The target is a TfoX N-terminal domain-containing protein from unclassified Desulfobacterales: MKSEAVFEGLKDLAQKLGITVSEQNFRRLGVRAKSGFCIVKGKSMFLVDKQSAISEKIEILSSYLATLPTDHIYIIPAIRQRLQLAQKGGKGPESILQLEDSK

The starting design is an 89-residue helical minibinder: PKSRRELERILQDAIDELADEFGESDEMMIIYLEIARIAVSALDELEENGVRDLAAGLLDAIMREGEEFLDKFPKVKEAFVRILREKLQ

Co-folded model of the target and the binder:
Amino acid sequence: MKSEAVFEGLKDLAQKLGITVSEQNFRRLGVRAKSGFCIVKGKSMFLVDKQSAISEKIEILSSYLATLPTDHIYIIPAIRQRLQLAQKGGKGPESILQLEDSK
Amino acid sequence: PKSRRELERILQDAIDELADEFGESDEMMIIYLEIARIAVSALDELEENGVRDLAAGLLDAIMREGEEFLDKFPKVKEAFVRILREKLQ
């Protein structure tokens, strides 16, 4: 699969998991910000720097999605292979706030 | 003392209140992402340094870790400090 199709497949997978992937122009803030996952008011979003190289977008999004349970959904073989590679690479997304309270 | 999980929950609630106050524009969403990243980094640092009461050190660690970023958004910084102090009481 070409890189653009891989990235689109990863965004489709994220959507099935309830995660909106949003490509943003991080330079407009004038600060150094990095792509990553956040939750705001119960909405799960993965913000991707629009100016990142396609290979970097694939790496950071696949690294995050590889940490999530996917047993309940179909993943096409090419995307599954990318997730497996991300797991072997050991590179994960930035740490984020996502915890349930103790009972 | 509050557990790390409880503090992460408090931090998420504080970010949600920021979003109530400042909205969810594309630019603001990036700011919330960076605040969350700073907060996790602050918690990691406190734990690595053996701090027993994470809640007591959390705000100072966040302000130290995020000084360069937060100083560029002073109204957001002020609101986050106010909100987080209230929740840590």

The site combines a hydrophobic strand surface (target Cys38, Val40, Met45 and Leu47), a helix carrying target Phe26 and Leu29, and a loop whose backbone offers hydrogen bonds at target Lys34 and Ser35. The binder's second helix lies across it, while acidic binder residues meet target Lys41 and Lys43. All structures and outcomes here are computed predictions, assessed at the interface, rather than measurements. Each candidate mutates the running best binder, initially the starting design.

What does Leu33Val + Glu34His + Ala36Arg do?

Prediction: The candidate scores far below the starting design. Binder Val33 keeps leucine's partners, target Gly36, Cys38 and Leu47. Binder His34 reaches target Phe26 but gives up the hydrogen bond to the target's Lys34 backbone, and binder position 36 switches from target Leu97 to Phe37. Other contacts with Leu97 also disappear, so the cost may be spread over several places.

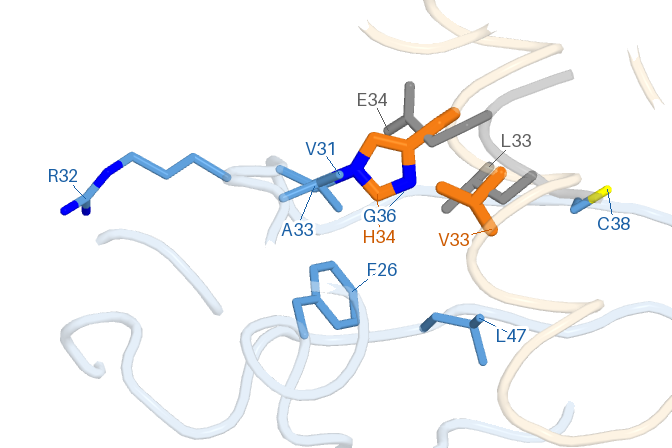
Leu33Val and Glu34His near target Phe26, Ala33, Cys38 and Leu47, with old side chains gray, new ones orange and target residues blue. In every panel, a dashed line is a polar contact in that particular model; some don't hold up in repeat predictions, and the text doesn't count them.

How does Ile30Leu + Leu33Ala + Val40Ala fare?

Prediction: The predicted effect is strongly negative. Binder Leu30 adds contacts with target Gln24 and Leu47, but alanine at binder position 33 retains only target Cys38, and alanine at 40 loses target Leu97. Shortening both side chains plausibly leaves hydrophobic surface uncovered.

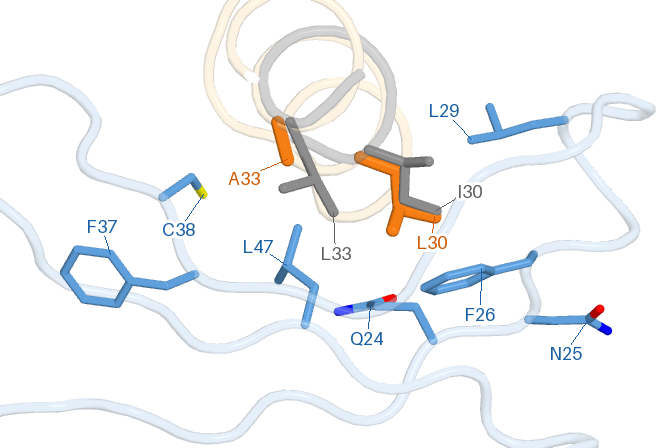
Ile30Leu and Leu33Ala beside target Gln24, Phe26, Cys38 and Leu47.

What about Arg5Ile + Glu24Phe + Leu33Ser?

Prediction: It comes out far behind, with no reliable placement on the target. In the running best, binder Glu24 forms a salt bridge with target Lys43 and binder Leu33 covers the hydrophobic strands. Phenylalanine lacks the charge and serine the nonpolar bulk, so either could be responsible.

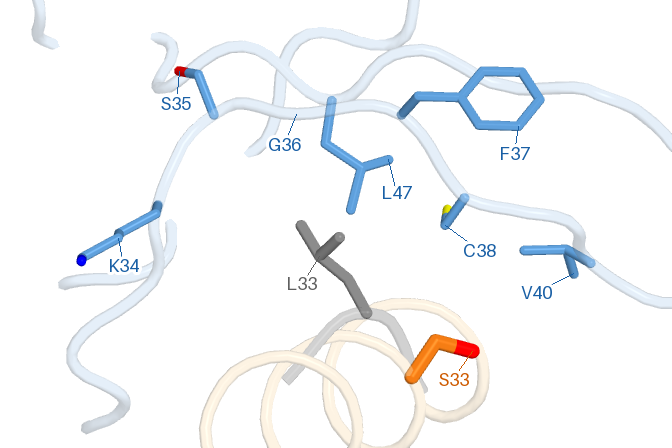
Leu33Ser with target Gly36, Cys38, Val40 and Leu47.

What follows from Gln12His + Ile15Met + Asp20Tyr, all in the first helix?

Prediction: These mutations are expected to reduce affinity greatly. Binder His12 still touches target Ile39 but lacks glutamine's hydrogen bond to its backbone. Binder Tyr20 only grazes target Lys41, where aspartate makes a salt bridge, and binder position 15 stays marginal. The lost polar interactions are a likely explanation.

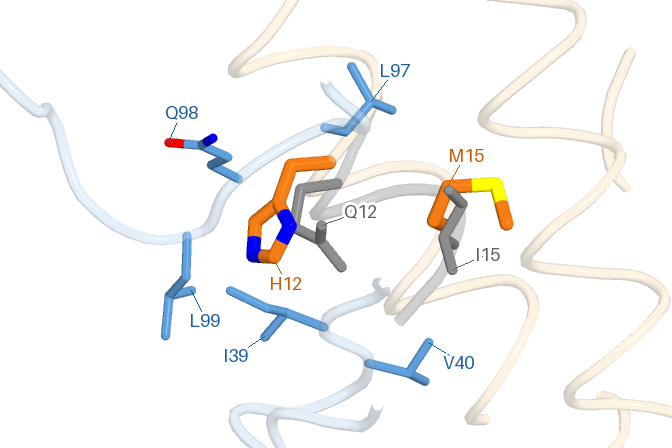
Gln12His and Ile15Met near target Ile39, Val40, Leu97 and Leu99.

Where does Ile30Leu + Val40Ala + Glu65Arg land?

Prediction: It scores above the starting design and becomes the running best, with all three mutations carried forward. Binder Leu30 keeps target Phe26 and Leu29 and adds Val31 and Leu47; branching farther from the backbone may suit this hydrophobic patch. Binder Ala40 retains valine's partners this time, and binder position 65 has no lasting contact before or after. Since the second candidate shares Ile30Leu and Val40Ala, the gap between them lies in Leu33Ala, Glu65Arg or both.

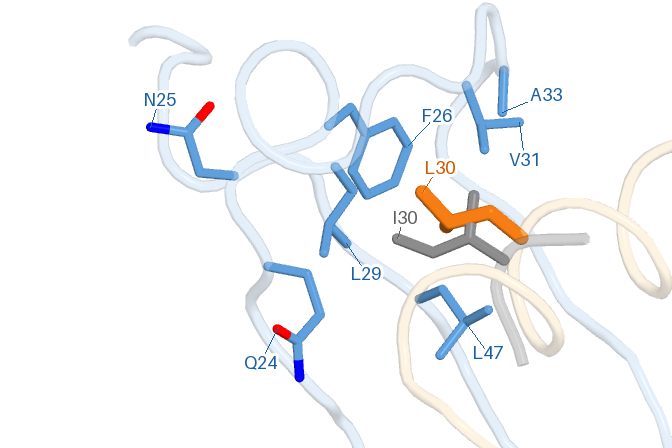
Ile30Leu among target Phe26, Leu29, Val31 and Leu47.

On this new background, what does Arg5Lys + Leu33Ala + Val51Ile bring?

Prediction: The set is predicted to be very harmful. Binder Leu33 spans target Gly36, Phe37, Cys38 and Leu47, whereas alanine reaches only Cys38. Binder Lys5 gains a salt bridge to target Asp101, and binder position 51 stays off the interface. The added charge pair apparently cannot offset the lost packing.

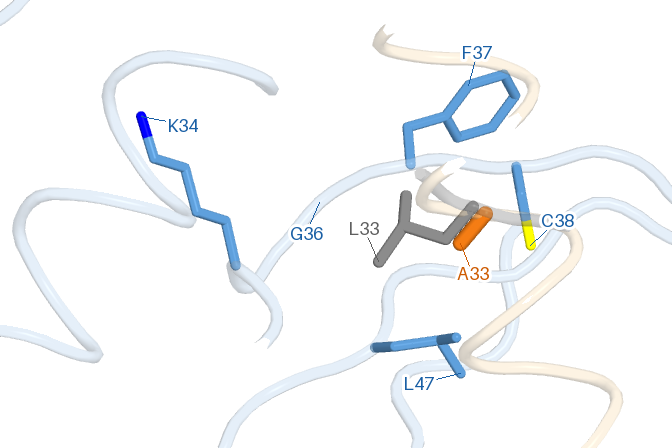
Leu33Ala facing target Gly36, Phe37, Cys38 and Leu47.

How does the interface respond to Arg9Ile + Asp26Asn + Arg37Lys?

Prediction: The candidate falls far below the running best. Binder Arg37 donates hydrogen bonds to the backbone of target Lys34 and Ser35 and pairs with target Glu94. Lysine loses these and rests against target Arg32 and Ala33, suggesting that arginine's broad, hydrogen-bonding head matters beyond its charge. Binder Asn26 also loses target Leu29, while binder position 9 remains out of contact.

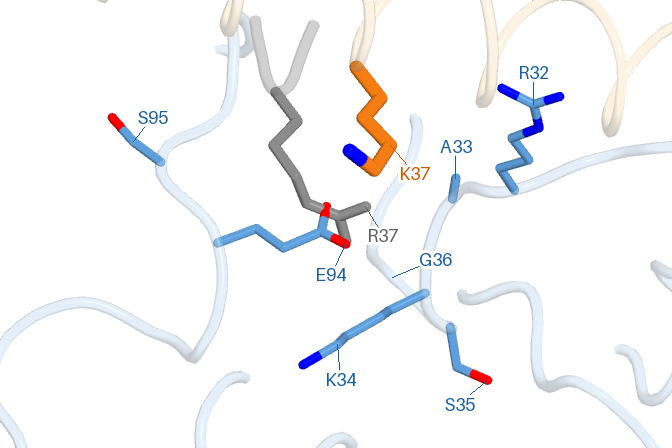
Arg37Lys with target Arg32, Ala33, Lys34, Ser35 and Glu94.

What happens with Asp16Tyr + Tyr32Gly + Leu33Asn?

Prediction: The predicted effect is large and negative, and the binder's placement becomes uncertain. The mutations replace the aspartate that bonds to the backbone of target Lys41, the ring that covers target Val40, and the leucine over the strands. Glycine may also loosen the helix, but there are no dependable new contacts to separate these causes.

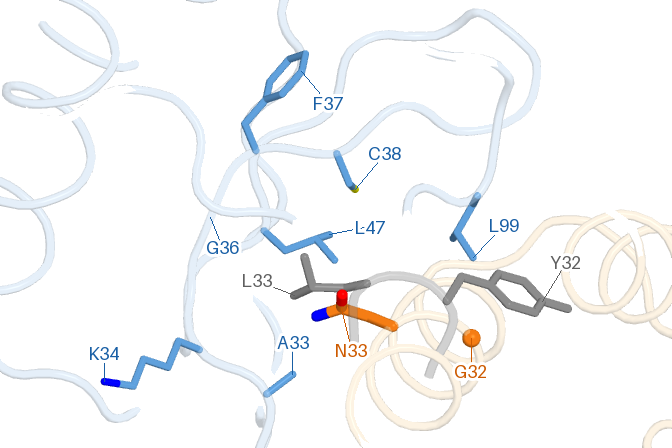
Leu33Asn and Tyr32Gly near target Gly36, Phe37, Cys38 and Leu47.

And Glu8Val + Leu30Ile + Arg37Trp?

Prediction: This one comes out behind. Binder Trp37 keeps a hydrogen bond to the target's Lys34 backbone and leans on target Ile96 and Leu97, but loses arginine's links to target Ser35 and Glu94. Returning binder position 30 to isoleucine gives up target Val31 and Leu47. These losses seem to outweigh the new packing, including that of binder Val8 against target Leu99.

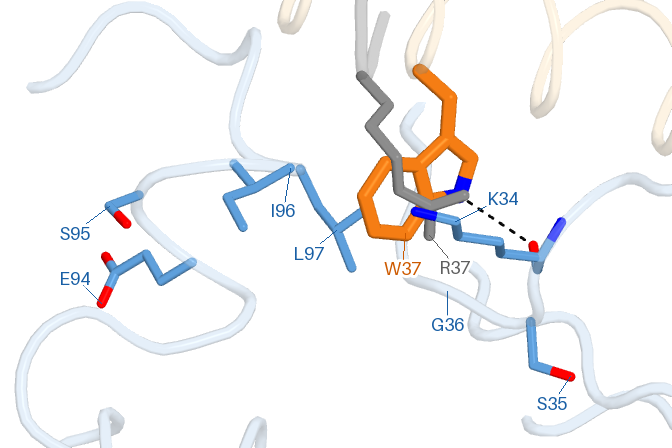
Arg37Trp beside target Lys34, Ser35, Glu94, Ile96 and Leu97.

What is the effect of Arg9Tyr + Asp20Glu + Ile31Val?

Prediction: It is predicted to be harmless, scoring about level, so the running best stays. Binder Glu20 preserves the salt bridge to target Lys41, and binder Val31 touches target Val31 as isoleucine does. Binder Tyr9 newly reaches target Leu97 without a net gain for the set. Keeping the same chemistry appears sufficient at binder positions 20 and 31.

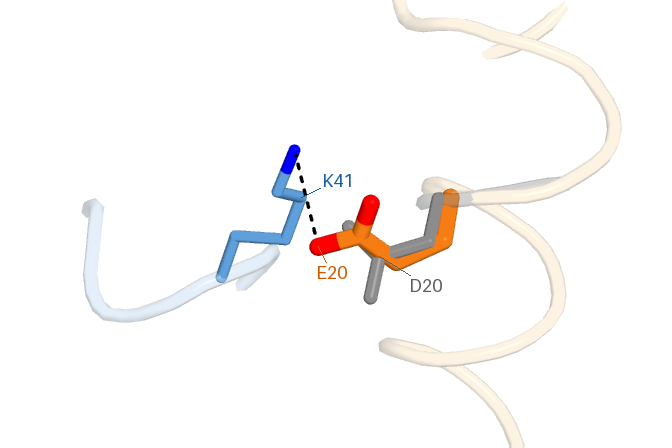
Asp20Glu opposite target Lys41.

How does Leu33Ala + Glu34Leu + Arg52Glu compare?

Prediction: It is expected to enhance affinity, and all three mutations enter the running best. Binder Leu34 trades glutamate's hydrogen bond to the target's Lys34 backbone for hydrophobic contact with target Phe26, Leu29, Val31 and Leu47. The binder shifts, and its Ala33 sits against target Met45 and Leu47, leaving Gly36, Phe37 and Cys38. Binder position 52 makes no persistent contact either way.

Earlier candidates with Leu33Ala score poorly, so the neighboring leucine may be supplying the missing bulk, though no variant isolates it. In the new arrangement binder Arg37 bonds to the backbone of target Lys34 and Phe37, and binder Arg65 engages target Arg32.

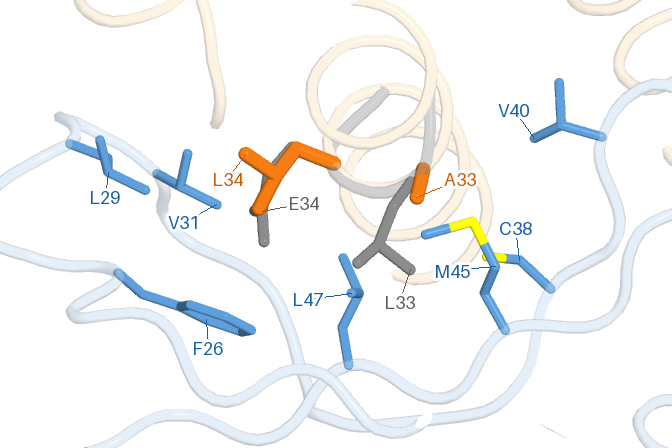
Leu33Ala and Glu34Leu with target Phe26, Leu29, Val31, Met45 and Leu47, the old binder laid onto the new pose.

From here, what does Tyr32Gln + Arg37Tyr + Arg65Phe do?

Prediction: It scores far below the running best. Binder Tyr37 actually touches more of the target than arginine and makes backbone hydrogen bonds, while binder Gln32 keeps target Val40. However, binder Phe65 loses a hydrogen bond to target Arg32, and the binder shifts again, losing first-helix contacts with target Val40 and Lys41. The ring may be accommodated at the expense of the wider fit.

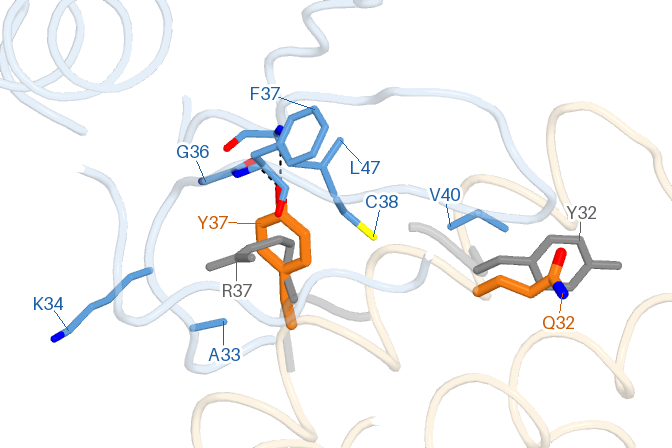
Arg37Tyr and Tyr32Gln near target Lys34, Gly36, Phe37, Val40 and Leu47.

What comes of Met29Asp + Leu30Tyr + Arg65Trp?

Prediction: The predicted effect is negative. Binder Asp29 forms a salt bridge with target Lys43 but abandons methionine's contact with target Val40. Binder Trp65 keeps the main-chain hydrogen bond to target Arg32 while losing the one from arginine's side chain, and binder Tyr30 meets target Gln24 as leucine does. The new charge pair probably does not repay those losses.

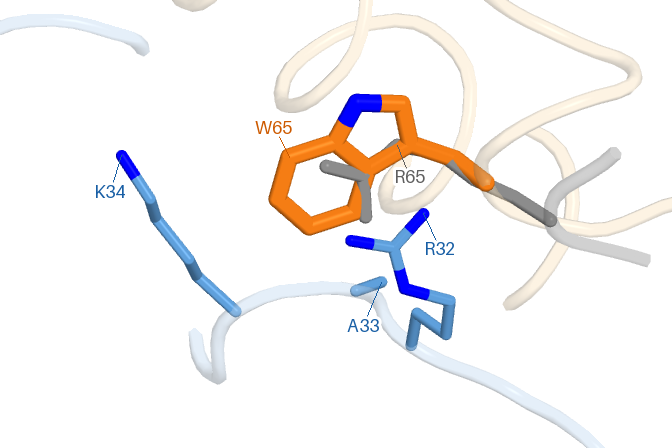
Arg65Trp alongside target Arg32, Ala33 and Lys34.

Where does Ala19Ile + Arg37Phe + Lys72Leu stand?

Prediction: It comes out far behind. Binder Phe37 makes broad contact but cannot donate arginine's hydrogen bonds to the backbone of target Lys34 and Phe37. Binder Leu72 likewise loses lysine's bond to the backbone of target Leu29, while binder Ile19 stays against target Lys41. Nonpolar contact seems a poor substitute where the target presents backbone oxygens.

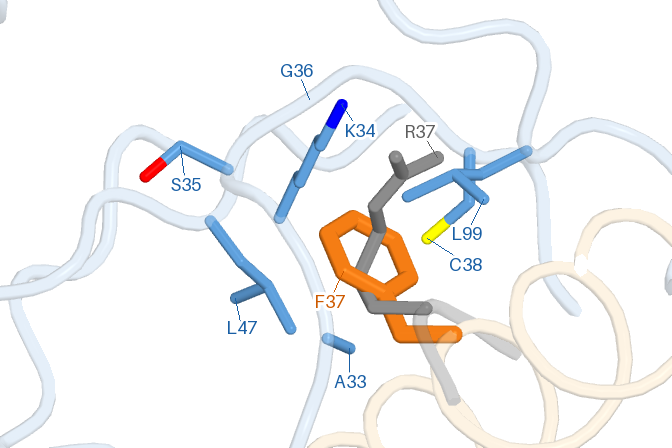
Arg37Phe among target Lys34, Ser35, Gly36, Cys38 and Leu47.

What about Phe22Ala + Leu30Glu + Ser41Thr?

Prediction: The predicted effect is roughly neutral, and the mutations are not kept. Binder Glu30 replaces leucine's contact with target Gln24 by hydrogen bonds to target Ser22 and Gln24. Since the shift, this position faces polar residues, which may explain the tolerance. Binder Thr41 preserves serine's bond to the target's Lys34 backbone, and binder position 22 stays outside the interface.

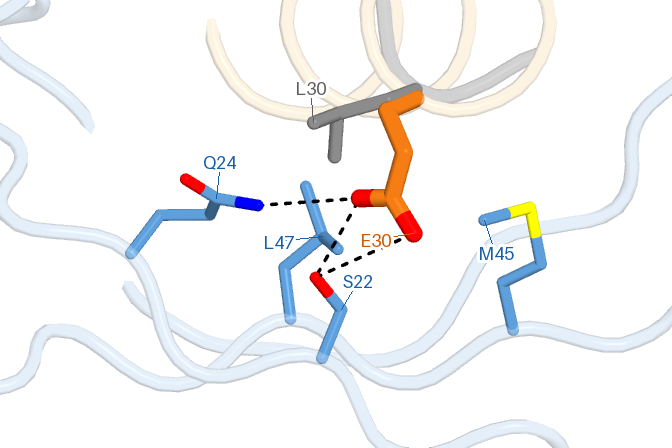
Leu30Glu with target Ser22, Gln24, Met45 and Leu47.

How does Asp16Thr + Leu34Ile + Ala36Met turn out?

Prediction: It scores about even with the running best, which stays. Binder Ile34 holds target Val31 and Leu47 but not Phe26 or Leu29, and binder Thr16 touches target Lys41 without aspartate's hydrogen bond. Binder Met36 meets target Cys38 as alanine does. The contacts do not explain why the losses cost so little.

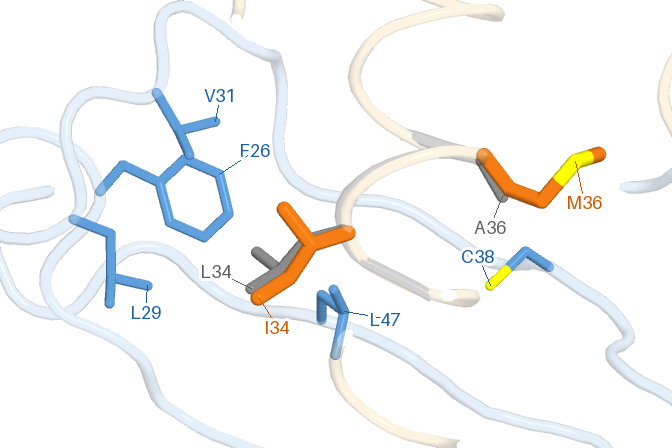
Leu34Ile and Ala36Met near target Phe26, Leu29, Val31, Cys38 and Leu47.

What does Glu24Tyr + Arg37Tyr + Gly66Leu give?

Prediction: The set is predicted to be very harmful, and no trustworthy bound arrangement emerges. It removes the charge that pairs with target Lys43 and the arginine that bonds to the target backbone, and adds bulk where glycine just brushes target Gly30. Any of these could contribute.

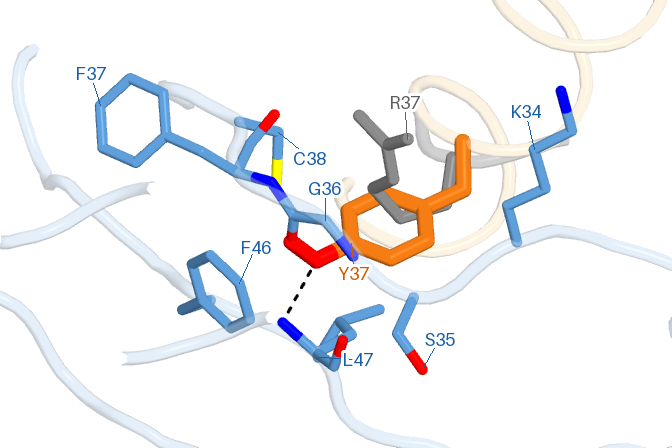
Arg37Tyr beside target Lys34, Gly36, Phe37, Cys38 and Leu47.

The overall best carries Ile30Leu + Leu33Ala + Glu34Leu + Val40Ala + Arg52Glu + Glu65Arg and scores far above the start, with a confidently predicted interface: PKSRRELERILQDAIDELADEFGESDEMMLIYALIARIAASALDELEENGVEDLAAGLLDAIMRRGEEFLDKFPKVKEAFVRILREKLQ

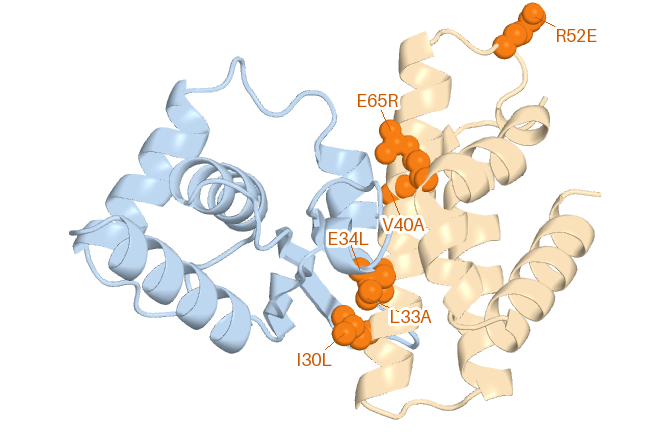
The whole final complex, with the target pale blue, the binder pale orange and side chains that differ from the start as orange spheres.

What, then, does this target want? The predictions favor a substantial aliphatic side chain on the binder's second helix, over target Leu47 and its neighbors: leucine at binder position 33 in the original arrangement or, scoring higher, alanine at 33 with leucine or isoleucine at 34. They favor arginine at binder position 37 to bond with the target backbone. Every candidate replacing it scores lower, although always alongside other mutations.

Around this center, the predictions favor binder Met29 and Tyr32 covering target Val40, binder Phe69 against target Leu29 and Val31, and acids at binder positions 20 and 24 facing target Lys41 and Lys43. Binder Gln12, Arg65 and Lys72 add hydrogen bonds to the target backbone, while binder position 30 accepts leucine or glutamate after the shift. The changes to avoid, by these predictions, are making position 33 small or polar without hydrophobic support at 34, removing those acids, and trading backbone hydrogen bonds for mere bulk.